Nanobody mutations against a Micromonospora cupin

The target is a cupin type-2 domain-containing protein from Micromonospora.

Target sequence: MHRALLPFPSAAPAPFEVARWSVAPKTSNDLDVHRSREVWIIVSGSGTLTWGANQTAVLRAGDIAAFESKVPHQIHNDGPDPLLAISLYWLQEGD

Starting nanobody, numbered sequentially rather than by an antibody scheme: QVQLQESGGGLVQAGGSLRLSCAASGNIFSGNSMGWYRQAPGKEREFVAAIFGNGLTDYADSVKGRFTISRDNAKNTVYLQMNSLKPEDTAVYYCASGKGAYWGQGTQVTVSS

In silico complex, binder last:
């Protein structure tokens, strides 16, 4: 079951978007490069993050990663359980 | 479960135009960002365009100035207008919601020289 925030009653949207996503065991998500800035919050599971030119780090539940505009990023789930994450992301005028 | 359905793909000559549509159903909320990715044979799927809840848009450098993303929230539909098409734009185009939380099945675009 997937749940998402409902739109606010006013016409003014929040200054950021929120998404929930997952990576199946032994797979990677897509390599992402975009103008929008993004924060990942790891909810459960673990994975190996690759970002920028050659940076890597292991992310686990509770970890937070932040990506500036156009920084490449991708995560591979080496574990046996789904990696679950929440993204907050936004596009600033002028980026 | 959320469903995304692309349409509007086809064969077009270089320099031509196509308009893709993506109809969303299920529990997708209209405030979430929507976007397009594409995958050419033998390549990784790559970002093409996104439209945010506040109306701002983002494009891959390779398509900027030629492609335009828009949405009709009343119809829960996102569009990709593709102009000045090149053979290198040949790919399966995928609609995506919420940074790829949900994907459509894809629509083939083939640009002939």
């Amino acid at each position: 079951m997937h749940r998402a925030l409902l739109p606010f009653p006013s016409a003014a949207p929040a200054p950021f978007e929120v998404a929930r996503w997952s990576v199946a065991p032994k797979t990677s998500n897509d390599l992402d490069v975009h103008r929008s800035r993004e924060v990942w919050i790891i909810v459960s599971g673990s994975g190996t993050l690759t970002w920028g030119a050659n940076q890597t780090a292991v992310l686990r539940a509770g970890d937070i990663a932040a990506f500036e505009s156009k920084v490449p990023h991708q995560i591979h789930n080496d574990g046996p359980d789904p990696l679950l994450a929440i993204s907050l992301y936004w596009l600033q005028e002028g980026d | 479960q959320v469903q995304l359905q692309e349409s509007g793909g086809g064969l077009v000559q270089a320099g031509g135009s196509l308009r893709l549509s993506c109809a969303a159903s299920g529990n997708i909320f209209s405030g979430n960002s929507m976007g397009w990715y594409r995958q050419a044979p033998g390549k990784e799927r790559e970002f093409v365009a996104a439209i945010f809840g506040n109306g701002l848009t983002d494009y891959a450098d390779s398509v900027k100035g030629r492609f335009t993303i828009s949405r009709d929230n009343a119809k829960n539909t996102v569009y990709l207008q593709m102009n000045s098409l090149k053979p290198e734009d040949t790919a399966v185009y995928y609609c995506a919601s919420g940074k790829g939380a949900y994907w459509g099945q894809g629509t083939q675009v083939t640009v002939s020289s």

Every structure and effect on binding described here comes from computation, not experiment.

Is Gly31→Ala, in the nanobody's CDR1, predicted to compromise binding relative to the starting design, our first baseline?

Result: No, it roughly matches it. Glycine and alanine both only graze target Glu17, so the added methyl group seems to fit without contributing. The baseline keeps Gly31.

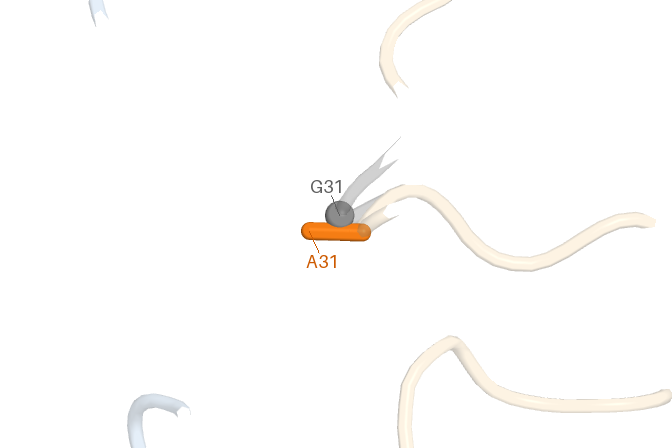
Gly31→Ala, with no target residue near enough to draw; close-ups show the old side chain in gray, the new in orange and target residues in blue. Each close-up shows one of several predicted models, with close polar atoms joined by dashes; the description keeps to bonds found in a majority of the models.

Predict the consequence of Asn54→Pro, in CDR2, for target engagement.

Result: Probably weaker engagement. Asn54 only brushes target Glu17 and Leu91, yet the proline variant cannot be placed reliably on the target. Proline restricts the backbone and may distort the turn where neighboring Gly53 hydrogen-bonds to target Glu17. Asn54 stays.

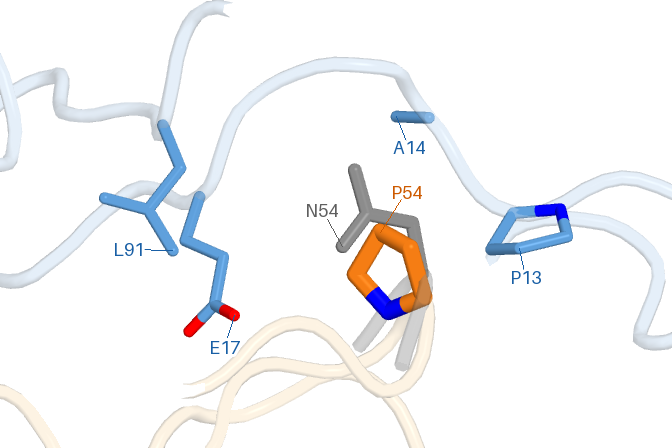
Asn54→Pro beside target Pro13, Ala14, Glu17 and Leu91.

Could you tell me whether the CDR1 variant Phe29→Asp loses or gains predicted affinity relative to the baseline?

Result: It gains predicted affinity. Phe29 rests against Ala4 and Leu6 near the target's N-terminus, whereas aspartate finds no lasting partner. Elsewhere, nanobody Asn32 gains a backbone hydrogen bond to target Glu17 and nanobody Asp58 packs against target Leu91, while nanobody Leu56 leaves target Glu93. Releasing the hydrophobic contact may let CDR1 settle better against the Glu17 strand. Asp29 enters the baseline.

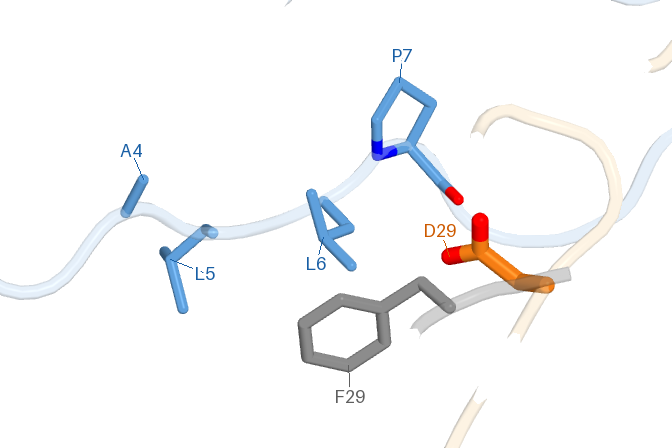
Phe29→Asp beside target Ala4, Leu5, Leu6 and Pro7.

Does Leu56→Arg, in CDR2, compromise modelled binding relative to the baseline?

Result: No, the two are about level. Arginine preserves leucine's packing against target Leu91 and adds a hydrogen bond to its backbone, but also brings a positive charge close to target Arg35. The benefit and the repulsion may cancel. Leu56 is retained.

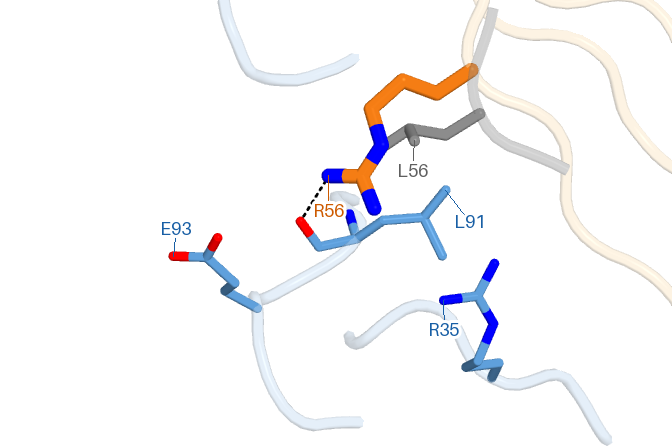
Leu56→Arg beside target Arg35, Leu91 and Glu93.

Predict how Phe52→Ile, in CDR2, affects target engagement.

Result: Probably much weaker engagement. Phe52 lies against target Glu17, Tyr89, Trp90 and Leu91, and with isoleucine no dependable complex emerges. A short, branched side chain presumably cannot cover the surface that the flat ring spans. Phe52 stays.

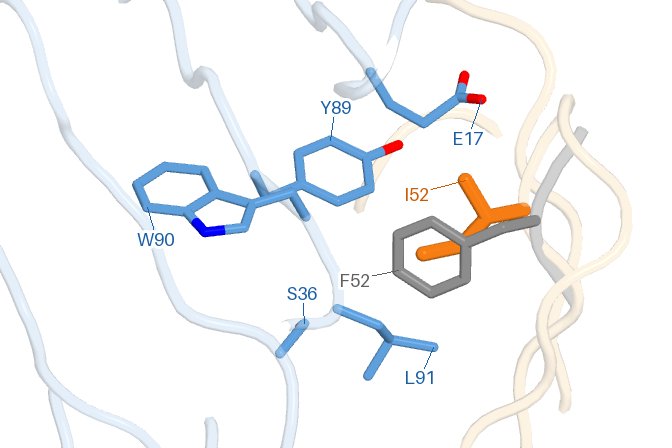
Phe52→Ile among target Glu17, Ser36, Tyr89, Trp90 and Leu91.

Would you tell me whether the Phe52→Met variant loses or gains predicted affinity?

Result: It loses predicted affinity. Methionine reaches the same four target residues as phenylalanine, so the contacts alone do not explain the loss. Its flexible chain may fit this largely hydrophobic patch less snugly than a rigid ring. The baseline is unchanged.

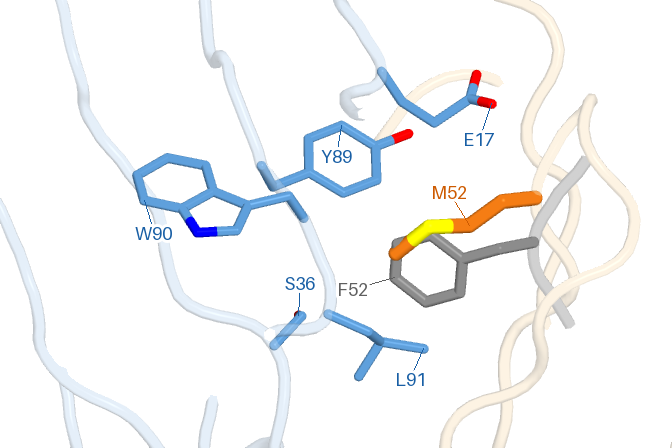
Phe52→Met among target Glu17, Ser36, Tyr89, Trp90 and Leu91.

Is Phe52→Asn expected to compromise binding relative to the baseline?

Result: Yes, the predicted loss is large. The ring's contacts with target Glu17, Tyr89, Trp90 and Leu91 give way to an uncertain placement of the whole nanobody. A small polar amide likely offers too little nonpolar surface for this patch. Phe52 is kept.

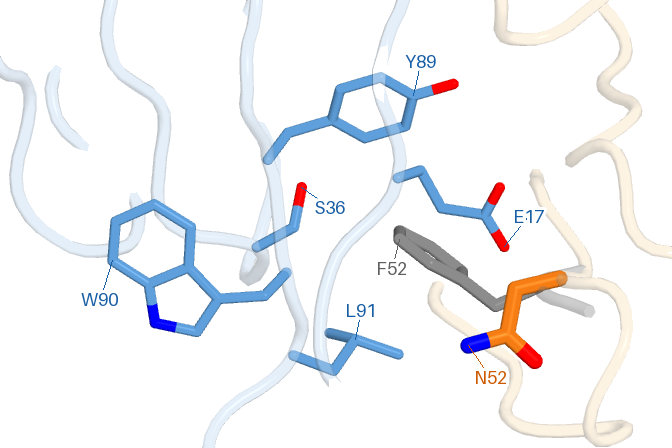
Phe52→Asn, overlaid on the baseline complex, with target Glu17, Ser36, Tyr89, Trp90 and Leu91.

Predict the consequence of Ser33→Asn, in CDR1, for target engagement.

Result: Probably weaker engagement. Both residues pack against target Glu17 and Tyr89, with a backbone hydrogen bond to the first and another hydrogen bond to the second. The losses lie elsewhere: nanobody Tyr37 and Trp103 stop packing against target Asp32 and Asp30, respectively, and nanobody Asp58 loses its bond to the target's Ser36 backbone. The larger side chain may nudge the nanobody out of position. Ser33 remains.

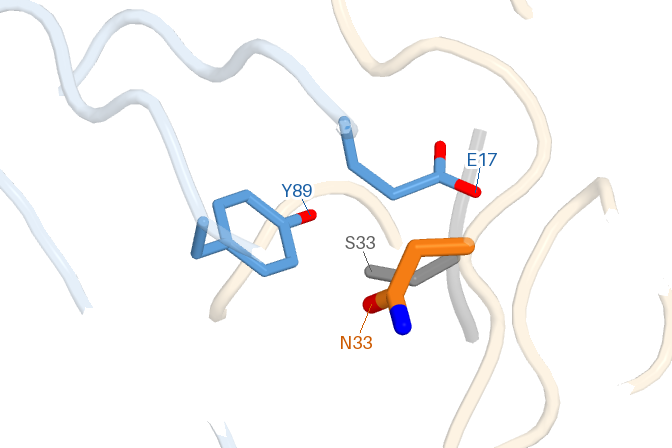
Ser33→Asn beside target Glu17 and Tyr89.

Please tell me whether the CDR3 variant Lys99→Arg loses or gains predicted affinity.

Result: It gains a great deal of predicted affinity. Lysine forms salt bridges with target Asp32 and Glu38, hydrogen-bonds to His34 and packs against Ala19 and Tyr89. Arginine keeps the Glu38 bridge, hydrogen-bonds to Ser36 and packs against His34, Glu38 and Tyr89. Nanobody Tyr37 lets go of target Asp32, but framework Arg45 and Phe47 gain backbone-to-backbone bonds with target Leu31, and nanobody Asp58 gains a bond to target Ser36.

Arginine's flat, charged tip can donate hydrogen bonds in several directions, which may help seat the target loop running from Asp30 to Ser36. Arg99 joins the baseline.

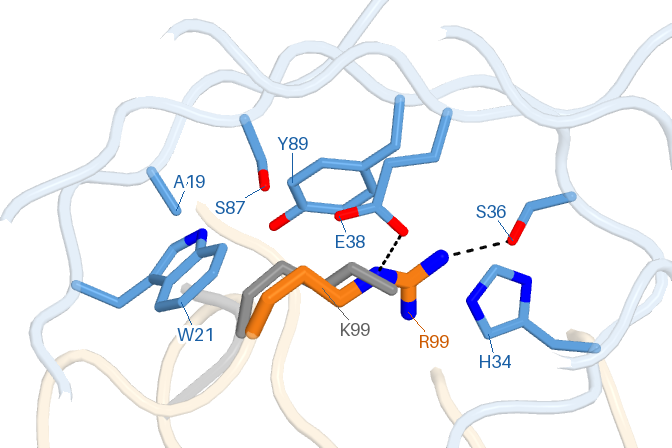
Lys99→Arg among target Ala19, Trp21, His34, Ser36, Glu38, Ser87 and Tyr89.

Does Ala101→Ser, in CDR3, compromise predicted binding relative to the baseline?

Result: No, it is a predicted improvement. Alanine makes only glancing contact with target Arg20 and Trp21, while serine hydrogen-bonds to the Arg20 backbone. A small hydroxyl seems well suited to an available backbone group on this strand, and apparently outweighs the lost packing of nanobody Trp103 against target Asp30. Ser101 is carried forward.

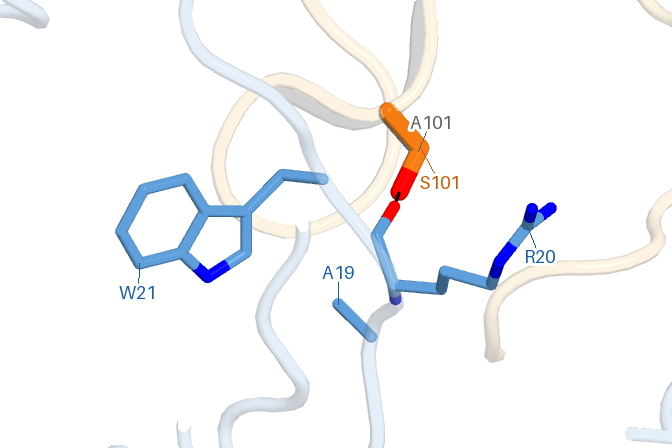
Ala101→Ser beside target Ala19, Arg20 and Trp21.

Predict what Asn32→Gln, in CDR1, does to target engagement.

Result: Probably weaker engagement. Glutamine retains asparagine's backbone hydrogen bond to target Glu17, and nanobody Asp58 gains a salt bridge with target Arg35. However, nanobody Ser33 no longer packs against Glu17, suggesting that the longer side chain disturbs the fit of CDR1. Asn32 stays.

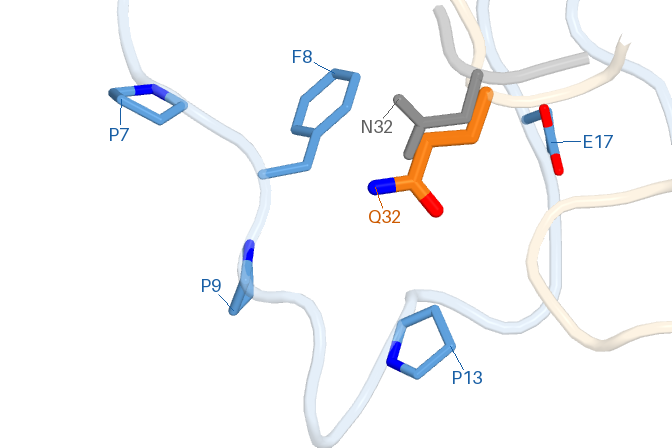
Asn32→Gln beside target Pro7, Phe8, Pro9, Pro13 and Glu17.

Could you tell me whether the CDR1 variant Gly31→Arg loses or gains predicted affinity?

Result: It loses much of its predicted affinity. Glycine only skims target Glu17 and Val18, whereas arginine packs against Pro7 and Phe8 and hydrogen-bonds to the Phe8 backbone. Meanwhile, nanobody Ser33 loses its packing against target Glu17 and Tyr89, and nanobody Arg45 its packing against target Asp30. Accommodating the long side chain seems to cost more than its new contacts repay. Gly31 is retained.

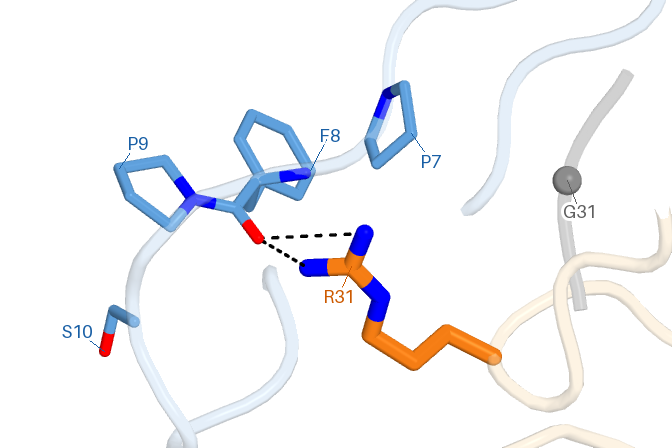
Gly31→Arg, with the baseline nanobody overlaid on the variant complex, beside target Pro7, Phe8, Pro9 and Ser10.

Is Arg99→His, in CDR3, predicted to compromise binding relative to the baseline?

Result: Yes, severely, in the model. Histidine still packs against target His34 and Tyr89, but it exchanges the Glu38 salt bridge for a hydrogen bond and loses the bond to Ser36. The framework's backbone bonds to target Leu31 also vanish, and new polar contacts from nanobody Ser30, Tyr37 and Asp58 do not compensate. Shorter and mostly uncharged, histidine is probably a poor partner for the target's Glu38. Arg99 stays.

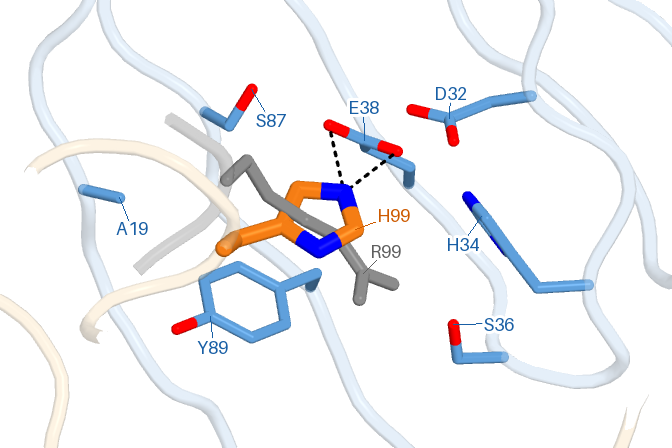
Arg99→His among target Ala19, Asp32, His34, Ser36, Glu38, Ser87 and Tyr89.

Predict the consequence of Gly31→Leu, in CDR1, for target engagement.

Result: Probably weaker engagement. Leucine replaces glycine's faint touch on target Glu17 and Val18 with no stable contact, and nanobody Ser33 again stops packing against Glu17. Since alanine is tolerated on an earlier baseline while leucine and arginine fare worse, bulk is the likely problem. The baseline keeps glycine.

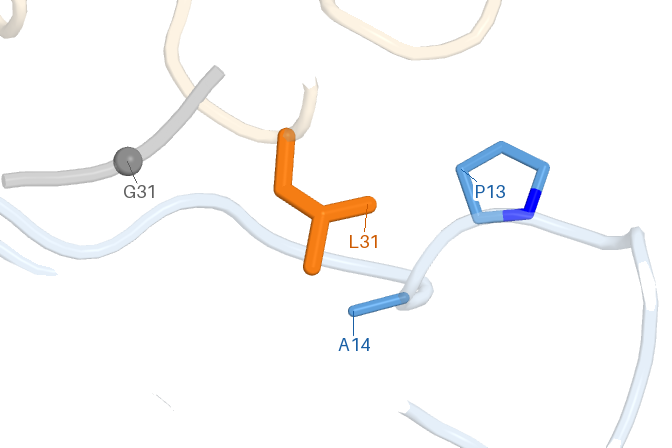
Gly31→Leu, with the baseline nanobody overlaid on the variant complex, beside target Pro13 and Ala14.

Would you tell me whether the CDR2 variant Asp58→Asn loses or gains predicted affinity?

Result: It loses predicted affinity, by a wide margin. Asp58 packs against target His34, Arg35 and Leu91, and hydrogen-bonds to the backbones of Arg35 and Ser36 and to the Ser36 side chain. With asparagine, the model finds no trustworthy arrangement. The two residues are nearly the same size, so this loop probably needs the carboxylate, with its negative charge and two accepting oxygens. Asp58 remains.

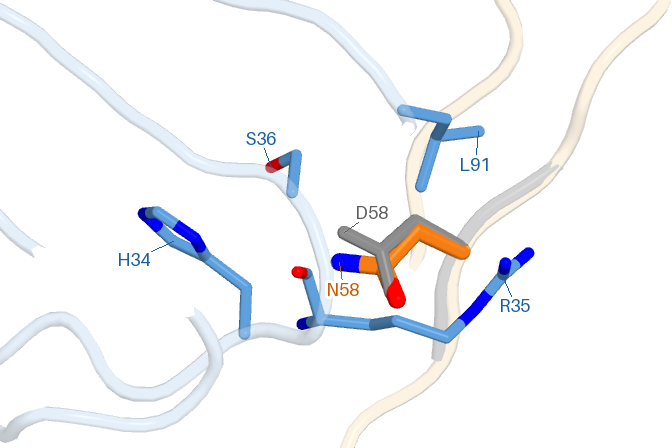
Asp58→Asn, overlaid on the baseline complex, with target His34, Arg35, Ser36 and Leu91.

Does Arg99→Trp, in CDR3, compromise modelled binding relative to the baseline?

Result: Yes, the predicted drop is large. Tryptophan packs against target His34, Glu38 and Tyr89 and hydrogen-bonds to Glu38, but lacks arginine's salt bridge and its bond to Ser36. Nanobody Ser33 also loses its packing against target Glu17. As with histidine, a ring and a neutral hydrogen bond seem unable to replace a long, charged side chain. Arg99 is kept.

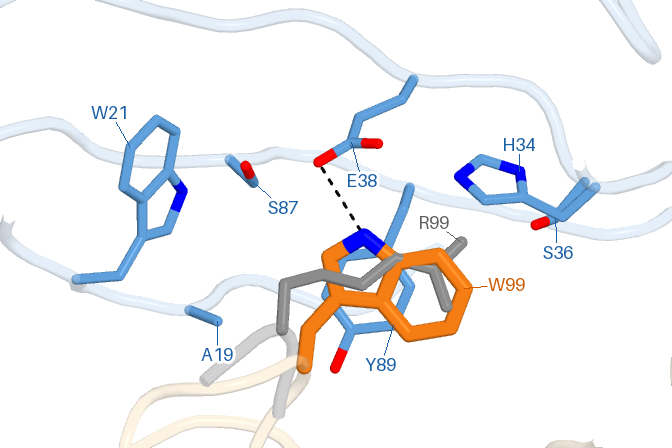
Arg99→Trp among target Ala19, Trp21, His34, Ser36, Glu38, Ser87 and Tyr89.

Predict the effect of Phe52→Asn on target engagement now that the baseline carries Arg99 and Ser101.

Result: Probably much weaker engagement, as before. Without the ring against target Glu17, Tyr89, Trp90 and Leu91, the nanobody again has no reliable placement. The CDR3 gains apparently cannot replace this CDR2 anchor. Phe52 stays.

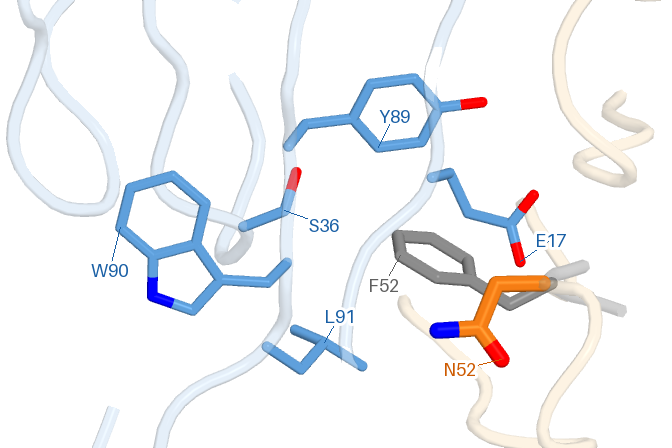
Phe52→Asn among target Glu17, Ser36, Tyr89, Trp90 and Leu91.

Please tell me whether the CDR1 variant Asn32→Trp loses or gains predicted affinity.

Result: It loses predicted affinity. Tryptophan keeps the backbone bond to target Glu17 and adds packing against Pro9, while nanobody Phe52 and Trp103 pick up target Ser36 and Asp30, respectively. Yet nanobody Ser33 loses its packing against Glu17, as it does with glutamine, so a larger residue here probably unsettles CDR1. Asn32 is retained.

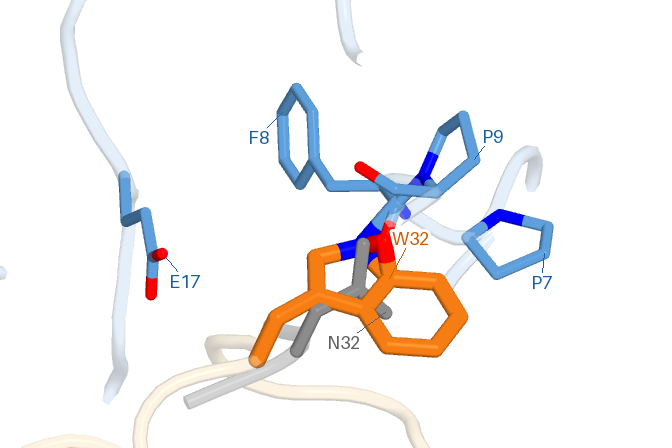
Asn32→Trp beside target Pro7, Phe8, Pro9 and Glu17.

The best design overall combines Phe29→Asp, Lys99→Arg and Ala101→Ser. It is predicted to bind far better than the starting nanobody, with a confidently modelled interface.

Final sequence: QVQLQESGGGLVQAGGSLRLSCAASGNIDSGNSMGWYRQAPGKEREFVAAIFGNGLTDYADSVKGRFTISRDNAKNTVYLQMNSLKPEDTAVYYCASGRGSYWGQGTQVTVSS

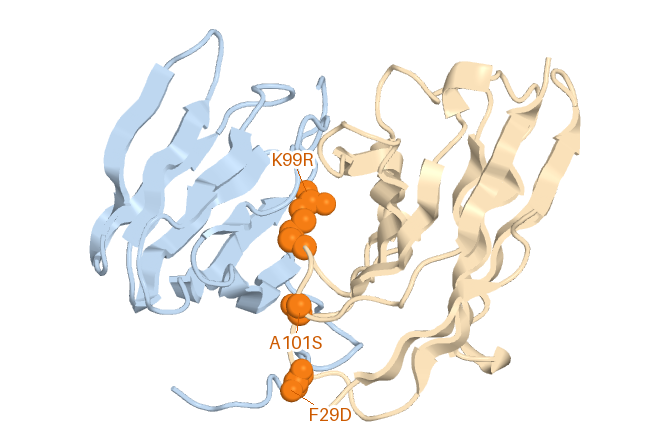
The final complex, with the target in pale blue, the nanobody in pale orange and the side chains that differ from the start as orange spheres.

The predictions favor a nanobody with three main anchors: an aromatic Phe52 against target Glu17, Tyr89, Trp90 and Leu91; a negatively charged Asp58 gripping the target loop at Arg35 and Ser36; and a long, positively charged Arg99 linking target Glu38 and Ser36. Framework Arg45 and Phe47 support them through backbone bonds to target Leu31, and Arg45 and Asp61 form salt bridges with target Asp30 and Lys70, respectively, although these framework positions are untested by mutation.

Around the anchors, the predictions favor compact residues: glycine or alanine at 31, asparagine at 32 and serine at 33 near the target's Glu17 strand, and serine at 101 to reach the target's Arg20 backbone. Aspartate is preferred to phenylalanine at 29, where it touches target Ala4 in the final model, and position 56 accepts leucine or arginine. They disfavor larger side chains at 31 to 33, proline at 54, and giving up the ring at 52 or the charge at 58 or 99, even when the replacement makes new contacts.